# Minibinder design against a Listeria YwqI/YxiC family protein

The target is a YwqI/YxiC family protein from Listeria.

Target sequence: MFSNMVQINAVVFFSTIASTKGQIDHFLDGKSSPPEITSHSMVLDGYIQRMQDFQKVLETYKTLLQKDIKTIQDTGQSMVDLDNSLLTGGGL

Starting binder sequence: MSEAIKKLKKNYIETLKIYSSILDELEKEGEELKKIDPKKAEPAIELIRGYKKDIKAIIDLLAILYSL

Predicted structure:
Amino acid sequence: MFSNMVQINAVVFFSTIASTKGQIDHFLDGKSSPPEITSHSMVLDGYIQRMQDFQKVLETYKTLLQKDIKTIQDTGQSMVDLDNSLLTGGGL
Amino acid sequence: MSEAIKKLKKNYIETLKIYSSILDELEKEGEELKKIDPKKAEPAIELIRGYKKDIKAIIDLLAILYSL
């Protein structure tokens, strides 16, 4: 029972990982910039500056997500490989 | 290690929700500025909406991962 649920969850897990990785990679991938600061409005210029500053925060967080989703993927693959090796371990 | 990974995944969802809330406020400000200068504000609003959509999709996928 538990082993069968682990195998079923592994298929769903790696499919979900692939979808998650794809969505993270899409995030900010166009690198659209806020409009250029050429306005005579200090309020609009300040707004655009805050958007640019926050975009830098989002870019940093995207990098962290990409790194950690890759680590989770590799960890899950190592666990599956170990389980398969143990299941066929008699075959060494 | 598995518990550390689960805690890390949960922190990502919580942080992404905070970022989505910040984007909500930026969108509201952009809508007010659109009344003054729509040509400059509208591209910013559309960018924010795209970011919110992407963040929601990531949150939904991470929540599924946590349920596995």

All structures and binding outcomes here are computed predictions, and none has been measured in an experiment.

## Helix 1 and the start of helix 2

Introduce L23A and E29D into the starting binder and what you get is no real shift in predicted binding. Binder Ala23 still touches target Phe54, as the leucine does, and binder Asp29 keeps the glutamate's salt bridge to target Arg50 and its contact with Tyr47. A few contacts come and go elsewhere, but both shorter side chains seem able to do the same jobs. The start remains the best design so far.

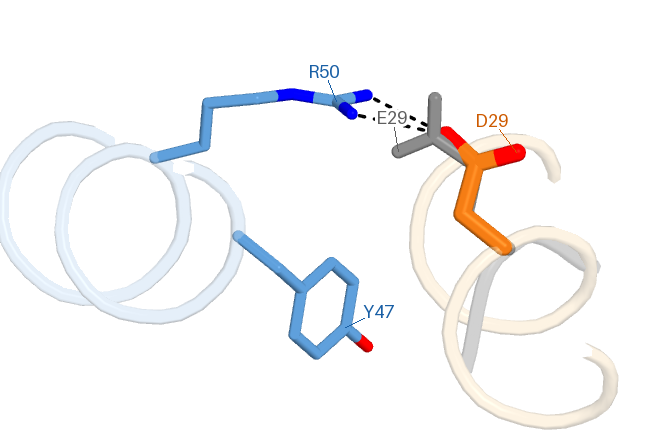
E29D beside target Tyr47 and Arg50, with the old side chain in gray, the new one in orange and target residues in blue. Throughout, dashed lines are the polar contacts of just the one model drawn; the text goes by what most predictions agree on, which may be fewer bonds.

Predicted engagement of the target intensifies with the K40F candidate. Binder Lys40, in helix 2, hydrogen bonds to target Thr38 and lies against Ser39 and Leu44. The phenylalanine instead settles among target Pro35, Ile37, Leu44, Tyr47 and Ile48. This largely nonpolar patch probably suits an aromatic ring better than a charged side chain, enough to outweigh the lost hydrogen bond. K40F is carried forward.

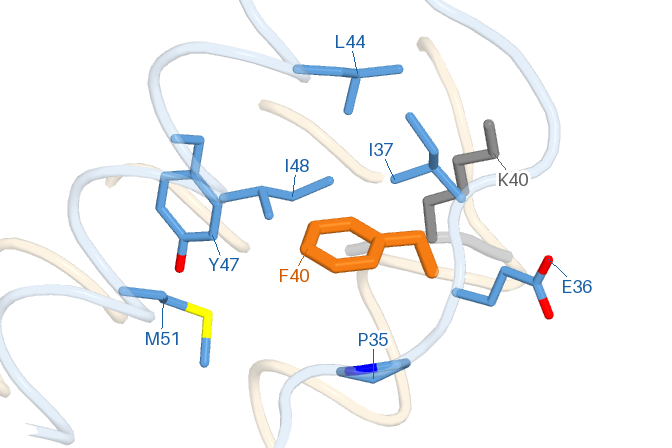
K40F among target Pro35, Ile37, Leu44, Tyr47 and Ile48.

L33M in the binder leaves modelled binding as it is. Binder Leu33, late in helix 1, rests on target Leu44 and Tyr47. Methionine keeps both and also reaches target Val43. One hydrophobic side chain appears to serve as well as the other, and the edit is not kept.

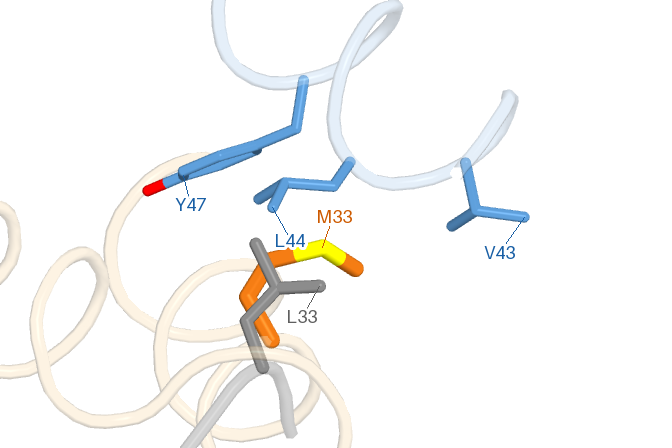
L33M with target Val43, Leu44 and Tyr47.

For this binder, Y19L is predicted to be binding-neutral. From the middle of helix 1, binder Tyr19 covers target Phe54, Val57, Leu58 and Tyr61. Leucine gives up only the valine, which suggests that nonpolar coverage matters more here than the ring or its hydroxyl. The best design so far keeps its tyrosine.

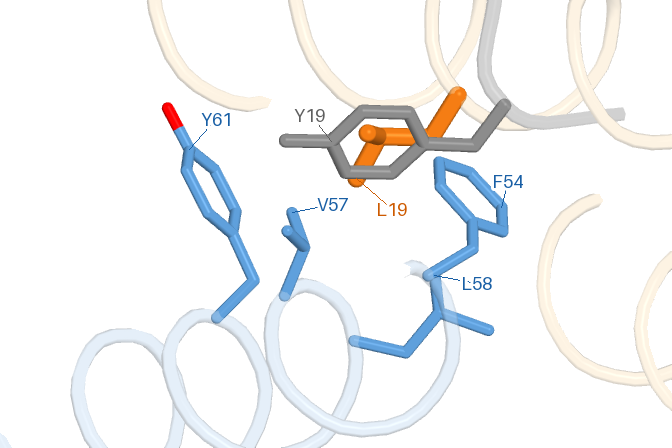
Y19L facing target Phe54, Val57, Leu58 and Tyr61.

Here Y12F keeps computed binding steady. Binder Tyr12, in helix 1, lies against target Tyr61, Leu65 and Asp68 and hydrogen bonds to the aspartate. Phenylalanine cannot make that bond, but it retains those neighbours and adds target Leu64. The bond may be worth little, or the extra packing may offset its loss. The edit is set aside.

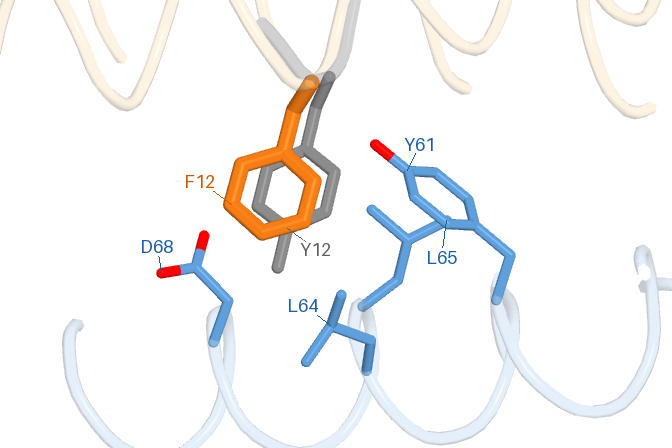
Y12F next to target Tyr61, Leu64, Leu65 and Asp68.

Introduce L8I and I22F together in helix 1 and predicted binding stays about the same. Binder Leu8 only grazes target Asp68, whereas isoleucine meets target Ile72. At binder position 22, isoleucine and phenylalanine both lean on target Phe54, so the larger ring finds no new partner. Neither edit is retained.

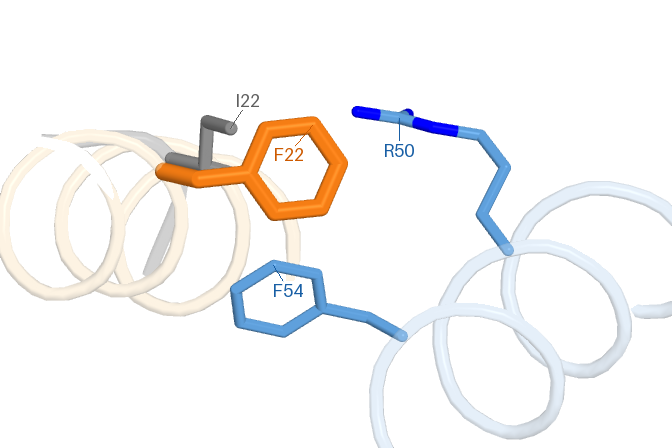
I22F near target Arg50 and Phe54.

Modelled engagement of the target by the A44K candidate persists unchanged. Binder Ala44, in helix 2, touches target Pro35 and Met51, while lysine touches target Tyr47 and Met51, presumably through its hydrocarbon stem. Nearby, binder Phe40 loses target Pro35 and Ile37. This looks like a reshuffling of contacts with no net benefit, and alanine stays.

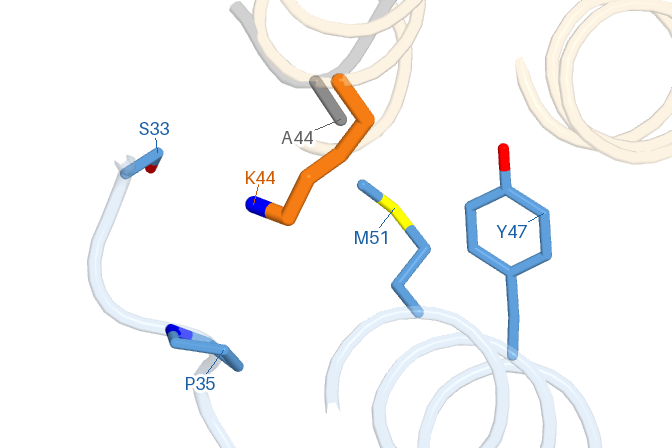
A44K with target Ser33, Pro35, Tyr47 and Met51.

L26F in the binder leaves expected binding where it is. Binder Leu26, in helix 1, sits against target Tyr47 and hydrogen bonds to it through the binder backbone. Phenylalanine preserves this and spreads onto target Arg50, Met51 and Phe54, while binder Ala44 loses its contact with that methionine. The contacts do not clearly explain why the wider footprint brings no gain. Leucine is kept.

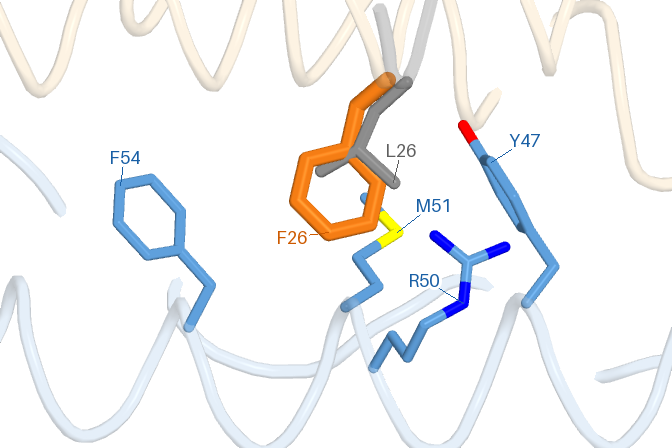
L26F against target Tyr47, Arg50, Met51 and Phe54.

## Along helix 2

For this binder, D54Y is predicted to hinder binding. Binder Asp54 hydrogen bonds to target Gln23 and touches Phe27. Tyrosine lies across target Gln23, His26 and Phe27 without that bond, and among other changes binder Ile58 loses its hold on target Phe27. A plausible reading is that the bulky ring both removes a useful polar contact and displaces a neighbour's packing. The best design so far still carries K40F alone.

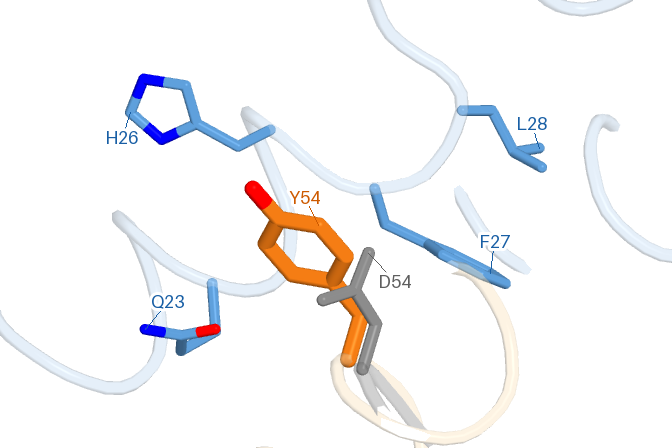
D54Y beside target Gln23, His26, Phe27 and Leu28.

Here P43W raises predicted binding. Binder Pro43, early in helix 2, touches only target Pro35. Tryptophan extends along the target loop at Ser33, Pro34 and Pro35 and reaches Met51. It also hydrogen bonds to target Ser32 and the backbone of Ser33.

Proline rings tend to stack well on aromatic faces, so the gain probably reflects a broad ring with some polar character meeting a loop of serines and prolines. Removing proline from the binder helix may also matter. P43W joins K40F in the best design so far.

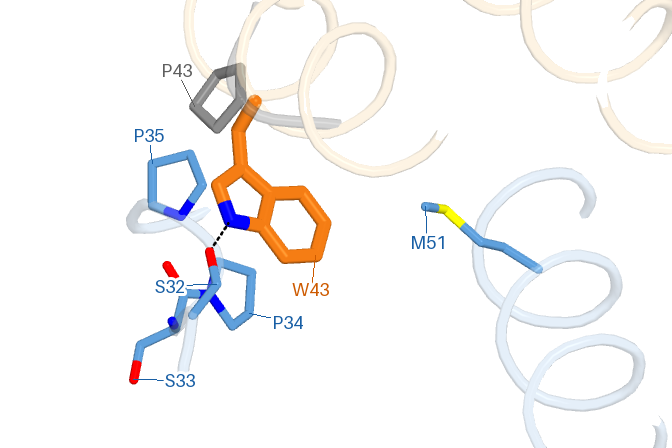
P43W alongside target Ser32, Ser33, Pro34, Pro35 and Met51.

Introduce W43S and L65N and what you get is a decline in computed binding. Binder Ser43 keeps only target Pro35, giving up the tryptophan's hydrogen bonds and most of its reach. At the other end of helix 2, binder Leu65 nestles against target Phe13, Thr16 and Ile17, where the polar asparagine finds no lasting partner. Both edits remove nonpolar packing, and this candidate cannot show how much each costs. Both are discarded.

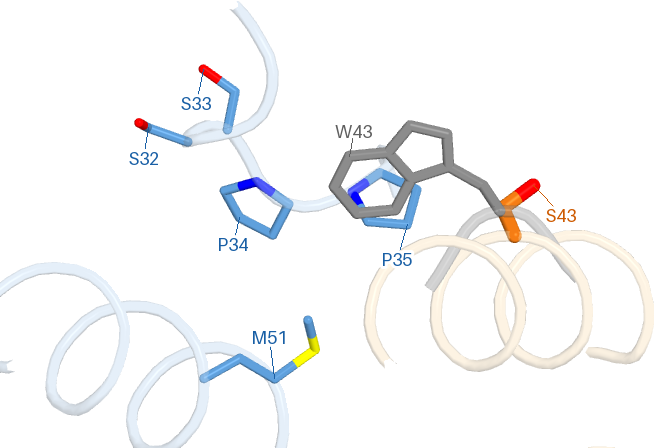
W43S with the target loop from Ser32 to Pro35 and target Met51.

## Both helices and the connecting loop

With T15I and A57S, predicted engagement of the target holds level. Binder position 15, in helix 1, touches target Tyr61 as either threonine or isoleucine. Binder position 57, in helix 2, touches target Gln23 as either alanine or serine. The edits alter polarity with little change in size, which may be why the partners stay the same. Neither is carried forward.

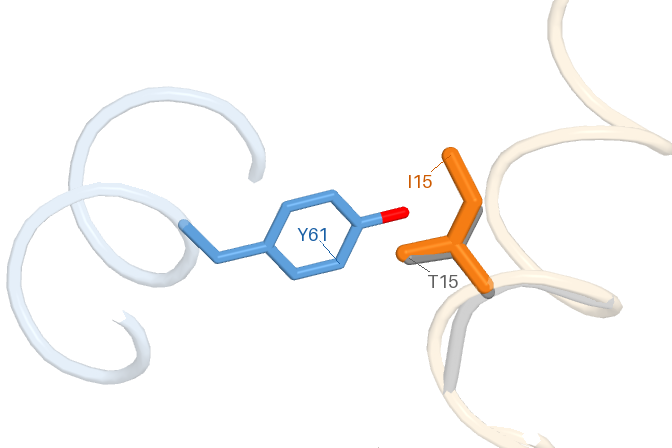
T15I next to target Tyr61.

L16A and L65F in the binder leave modelled binding much as it is. Shortening binder Leu16 to alanine reduces its contact with target Tyr61 to a faint one. Binder Phe65 keeps the leucine's partners, target Phe13, Thr16 and Ile17, and adds Ile69. A loss on helix 1 may cancel a gain on helix 2, or both edits may matter little. The two leucines stay.

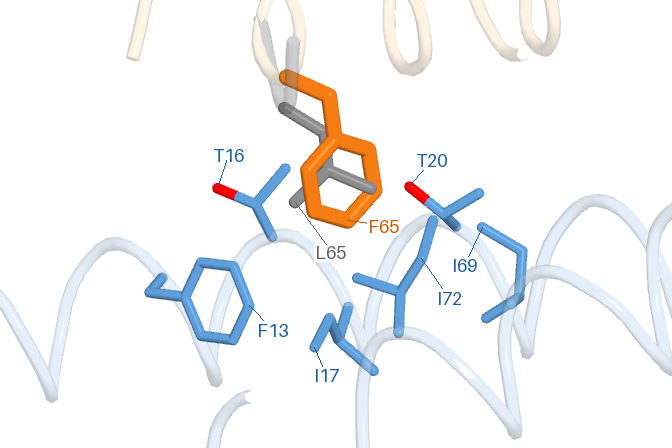
L65F among target Phe13, Thr16, Ile17 and Ile69.

For this binder, D37E is binding-neutral in the prediction. Binder Asp37, in the loop between the helices, hydrogen bonds to the backbone of target Thr38. The longer glutamate bonds to the backbones and side chains of target Thr38 and Ser39, and touches Ile37 and Leu44. However, binder Leu33 loses target Leu44 and binder Ile36 loses target Val43. These losses may balance the new bonds, and the edit is not kept.

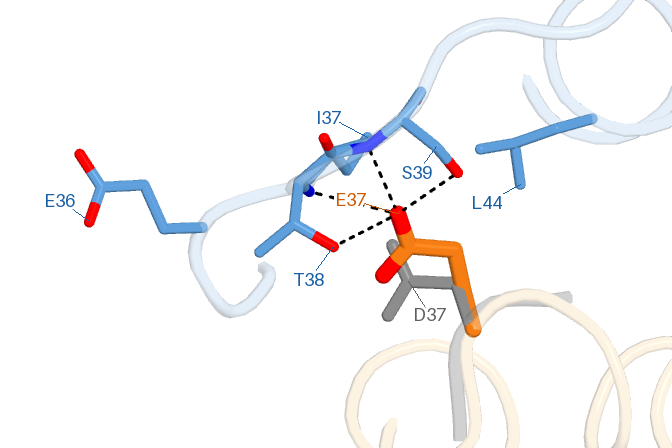
D37E near target Ile37, Thr38, Ser39 and Leu44.

Here L61N keeps expected binding steady. Binder Leu61, in helix 2, rests on target Ser19, Thr20 and Gln23. Asparagine hydrogen bonds to the serine and stays against the threonine. Because this patch of the target is polar, a hydrogen bond can plausibly stand in for some packing. The best design so far retains leucine.

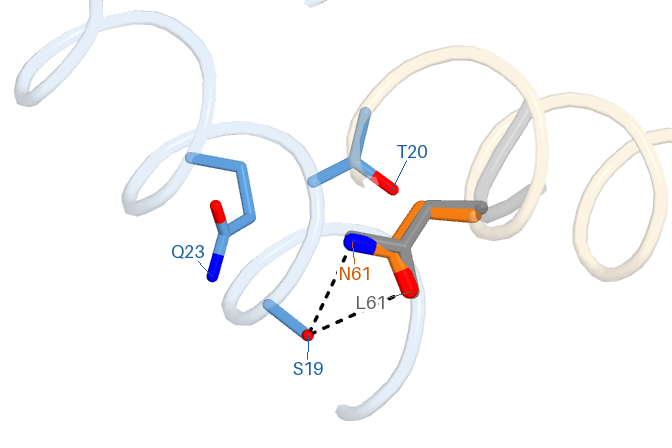
L61N facing target Ser19, Thr20 and Gln23.

Introduce D37V and there is no appreciable shift in predicted binding. Valine in the binder loop trades the aspartate's hydrogen bond to the backbone of target Thr38 for nonpolar contact with target Leu44. As with glutamate, binder Leu33 and Ile36 lose target Leu44 and Val43, respectively. Acidic and nonpolar side chains fare alike, suggesting that this position has no strong preference. Aspartate stays.

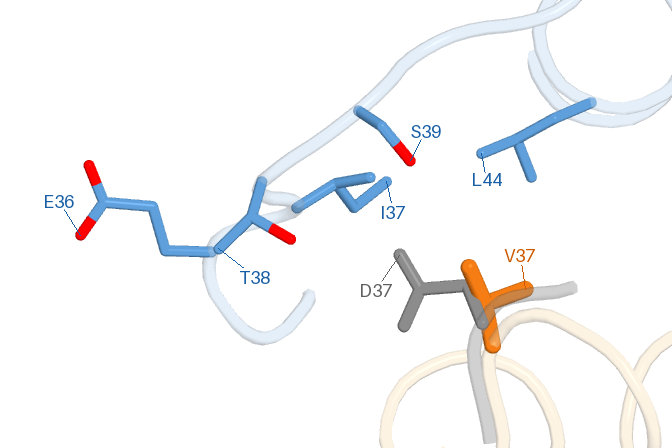
D37V with target Ile37, Thr38, Ser39 and Leu44.

Computed engagement of the target persists unchanged with A57S alone. Binder Ser57 touches target Gln23 just as alanine does, and its hydroxyl adds no hydrogen bond to the target. This also suggests that the earlier pairing with T15I hides no large opposing effects. The edit is left out.

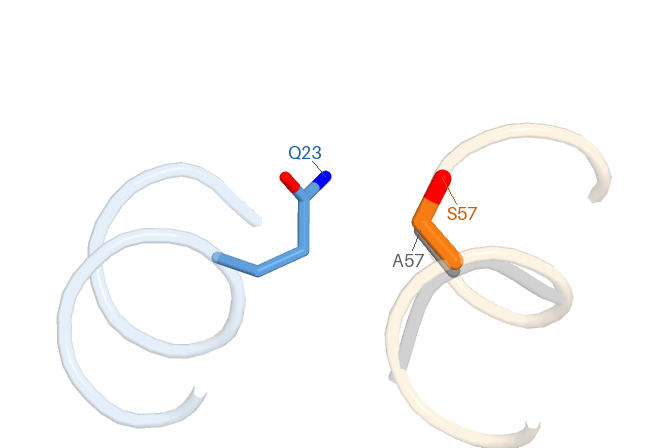
A57S beside target Gln23.

F40Y in the binder leaves predicted binding as it is. In the best design so far, binder Phe40 contacts target Pro34, Pro35, Leu44, Tyr47 and Ile48. Tyrosine keeps them all and adds target Ile37, but makes no hydrogen bond to the target. The shared aromatic ring seems to be what this patch rewards, and phenylalanine is retained.

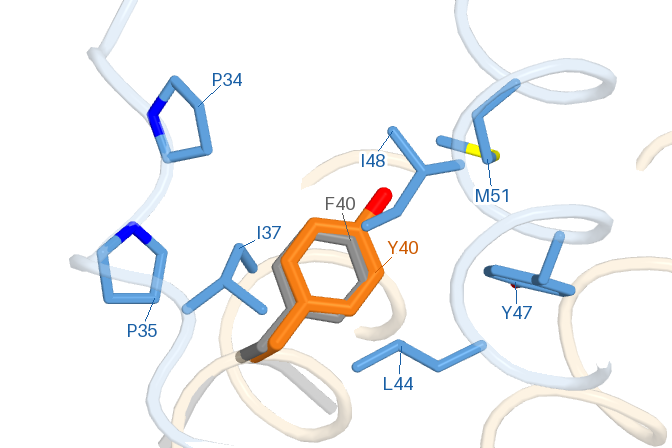
F40Y among target Pro34, Pro35, Ile37, Leu44, Tyr47 and Ile48.

For this binder, K9I together with Y12R is predicted to help binding. Binder Lys9, in helix 1, has no consistent partner on the target, whereas isoleucine makes a nonpolar contact with target Ile72. Binder Arg12 keeps the tyrosine's packing against target Tyr61, Leu64 and Leu65 and forms a salt bridge with Asp68. Binder Leu8 also comes to rest on that aspartate.

Arginine plausibly suits this site because its stem can lie on nonpolar surface while its charged tip meets the acid. Neither edit is tested alone, however, so the credit belongs to the pair. Both are carried forward.

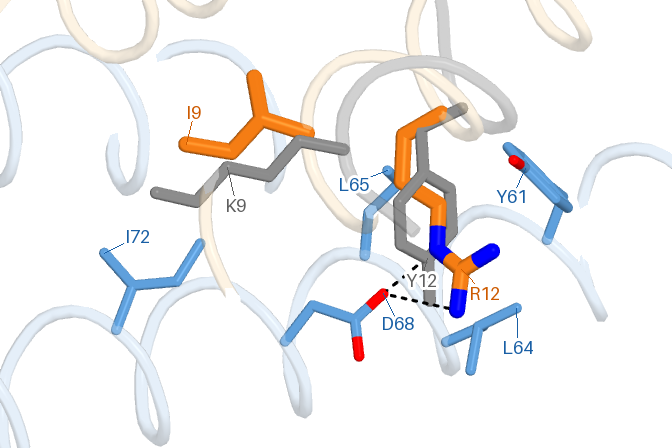
Y12R and K9I with target Tyr61, Leu64, Leu65, Asp68 and Ile72.

## The whole interface

The best design overall carries K9I, Y12R, K40F and P43W. Its predicted binding is far better than that of the start, and its interface is modelled with confidence.

Final binder sequence: MSEAIKKLIKNRIETLKIYSSILDELEKEGEELKKIDPKFAEWAIELIRGYKKDIKAIIDLLAILYSL

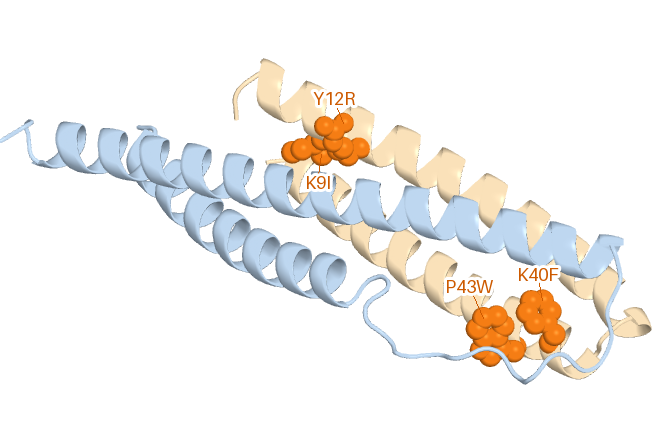
The final complex, with the target in pale blue, the binder in pale orange and the side chains that differ from the start as orange spheres.

The predictions favor aromatic side chains early in binder helix 2. Phenylalanine or tyrosine at position 40 covers the patch around target Pro35, Leu44, Tyr47 and Ile48, and tryptophan at position 43 covers the target loop from Ser32 to Pro35. On helix 1, they favor binder Ile9 and Arg12 as a pair, placing a hydrophobic side chain at target Ile72 and a positive charge at target Asp68.

Much of the remaining modelled interface is nonpolar packing, with binder positions 19, 22, 23, 26 and 33 lining the target helix that bears Tyr47, Phe54 and Tyr61. The hydrophobic replacements tried there are tolerated without benefit, and binder positions 37, 57 and 61 accept both the polar and the nonpolar residues tried. Further along helix 2, the predictions support keeping binder Asp54 opposite target Gln23 and a large hydrophobic residue at binder position 65 opposite target Phe13 and Ile17.

They disfavor tyrosine at binder position 54, and small polar residues at positions 43 and 65 together. Extra contacts alone are a poor guide, since several candidates reach more of the target while a neighbouring binder residue lets go, with no predicted gain.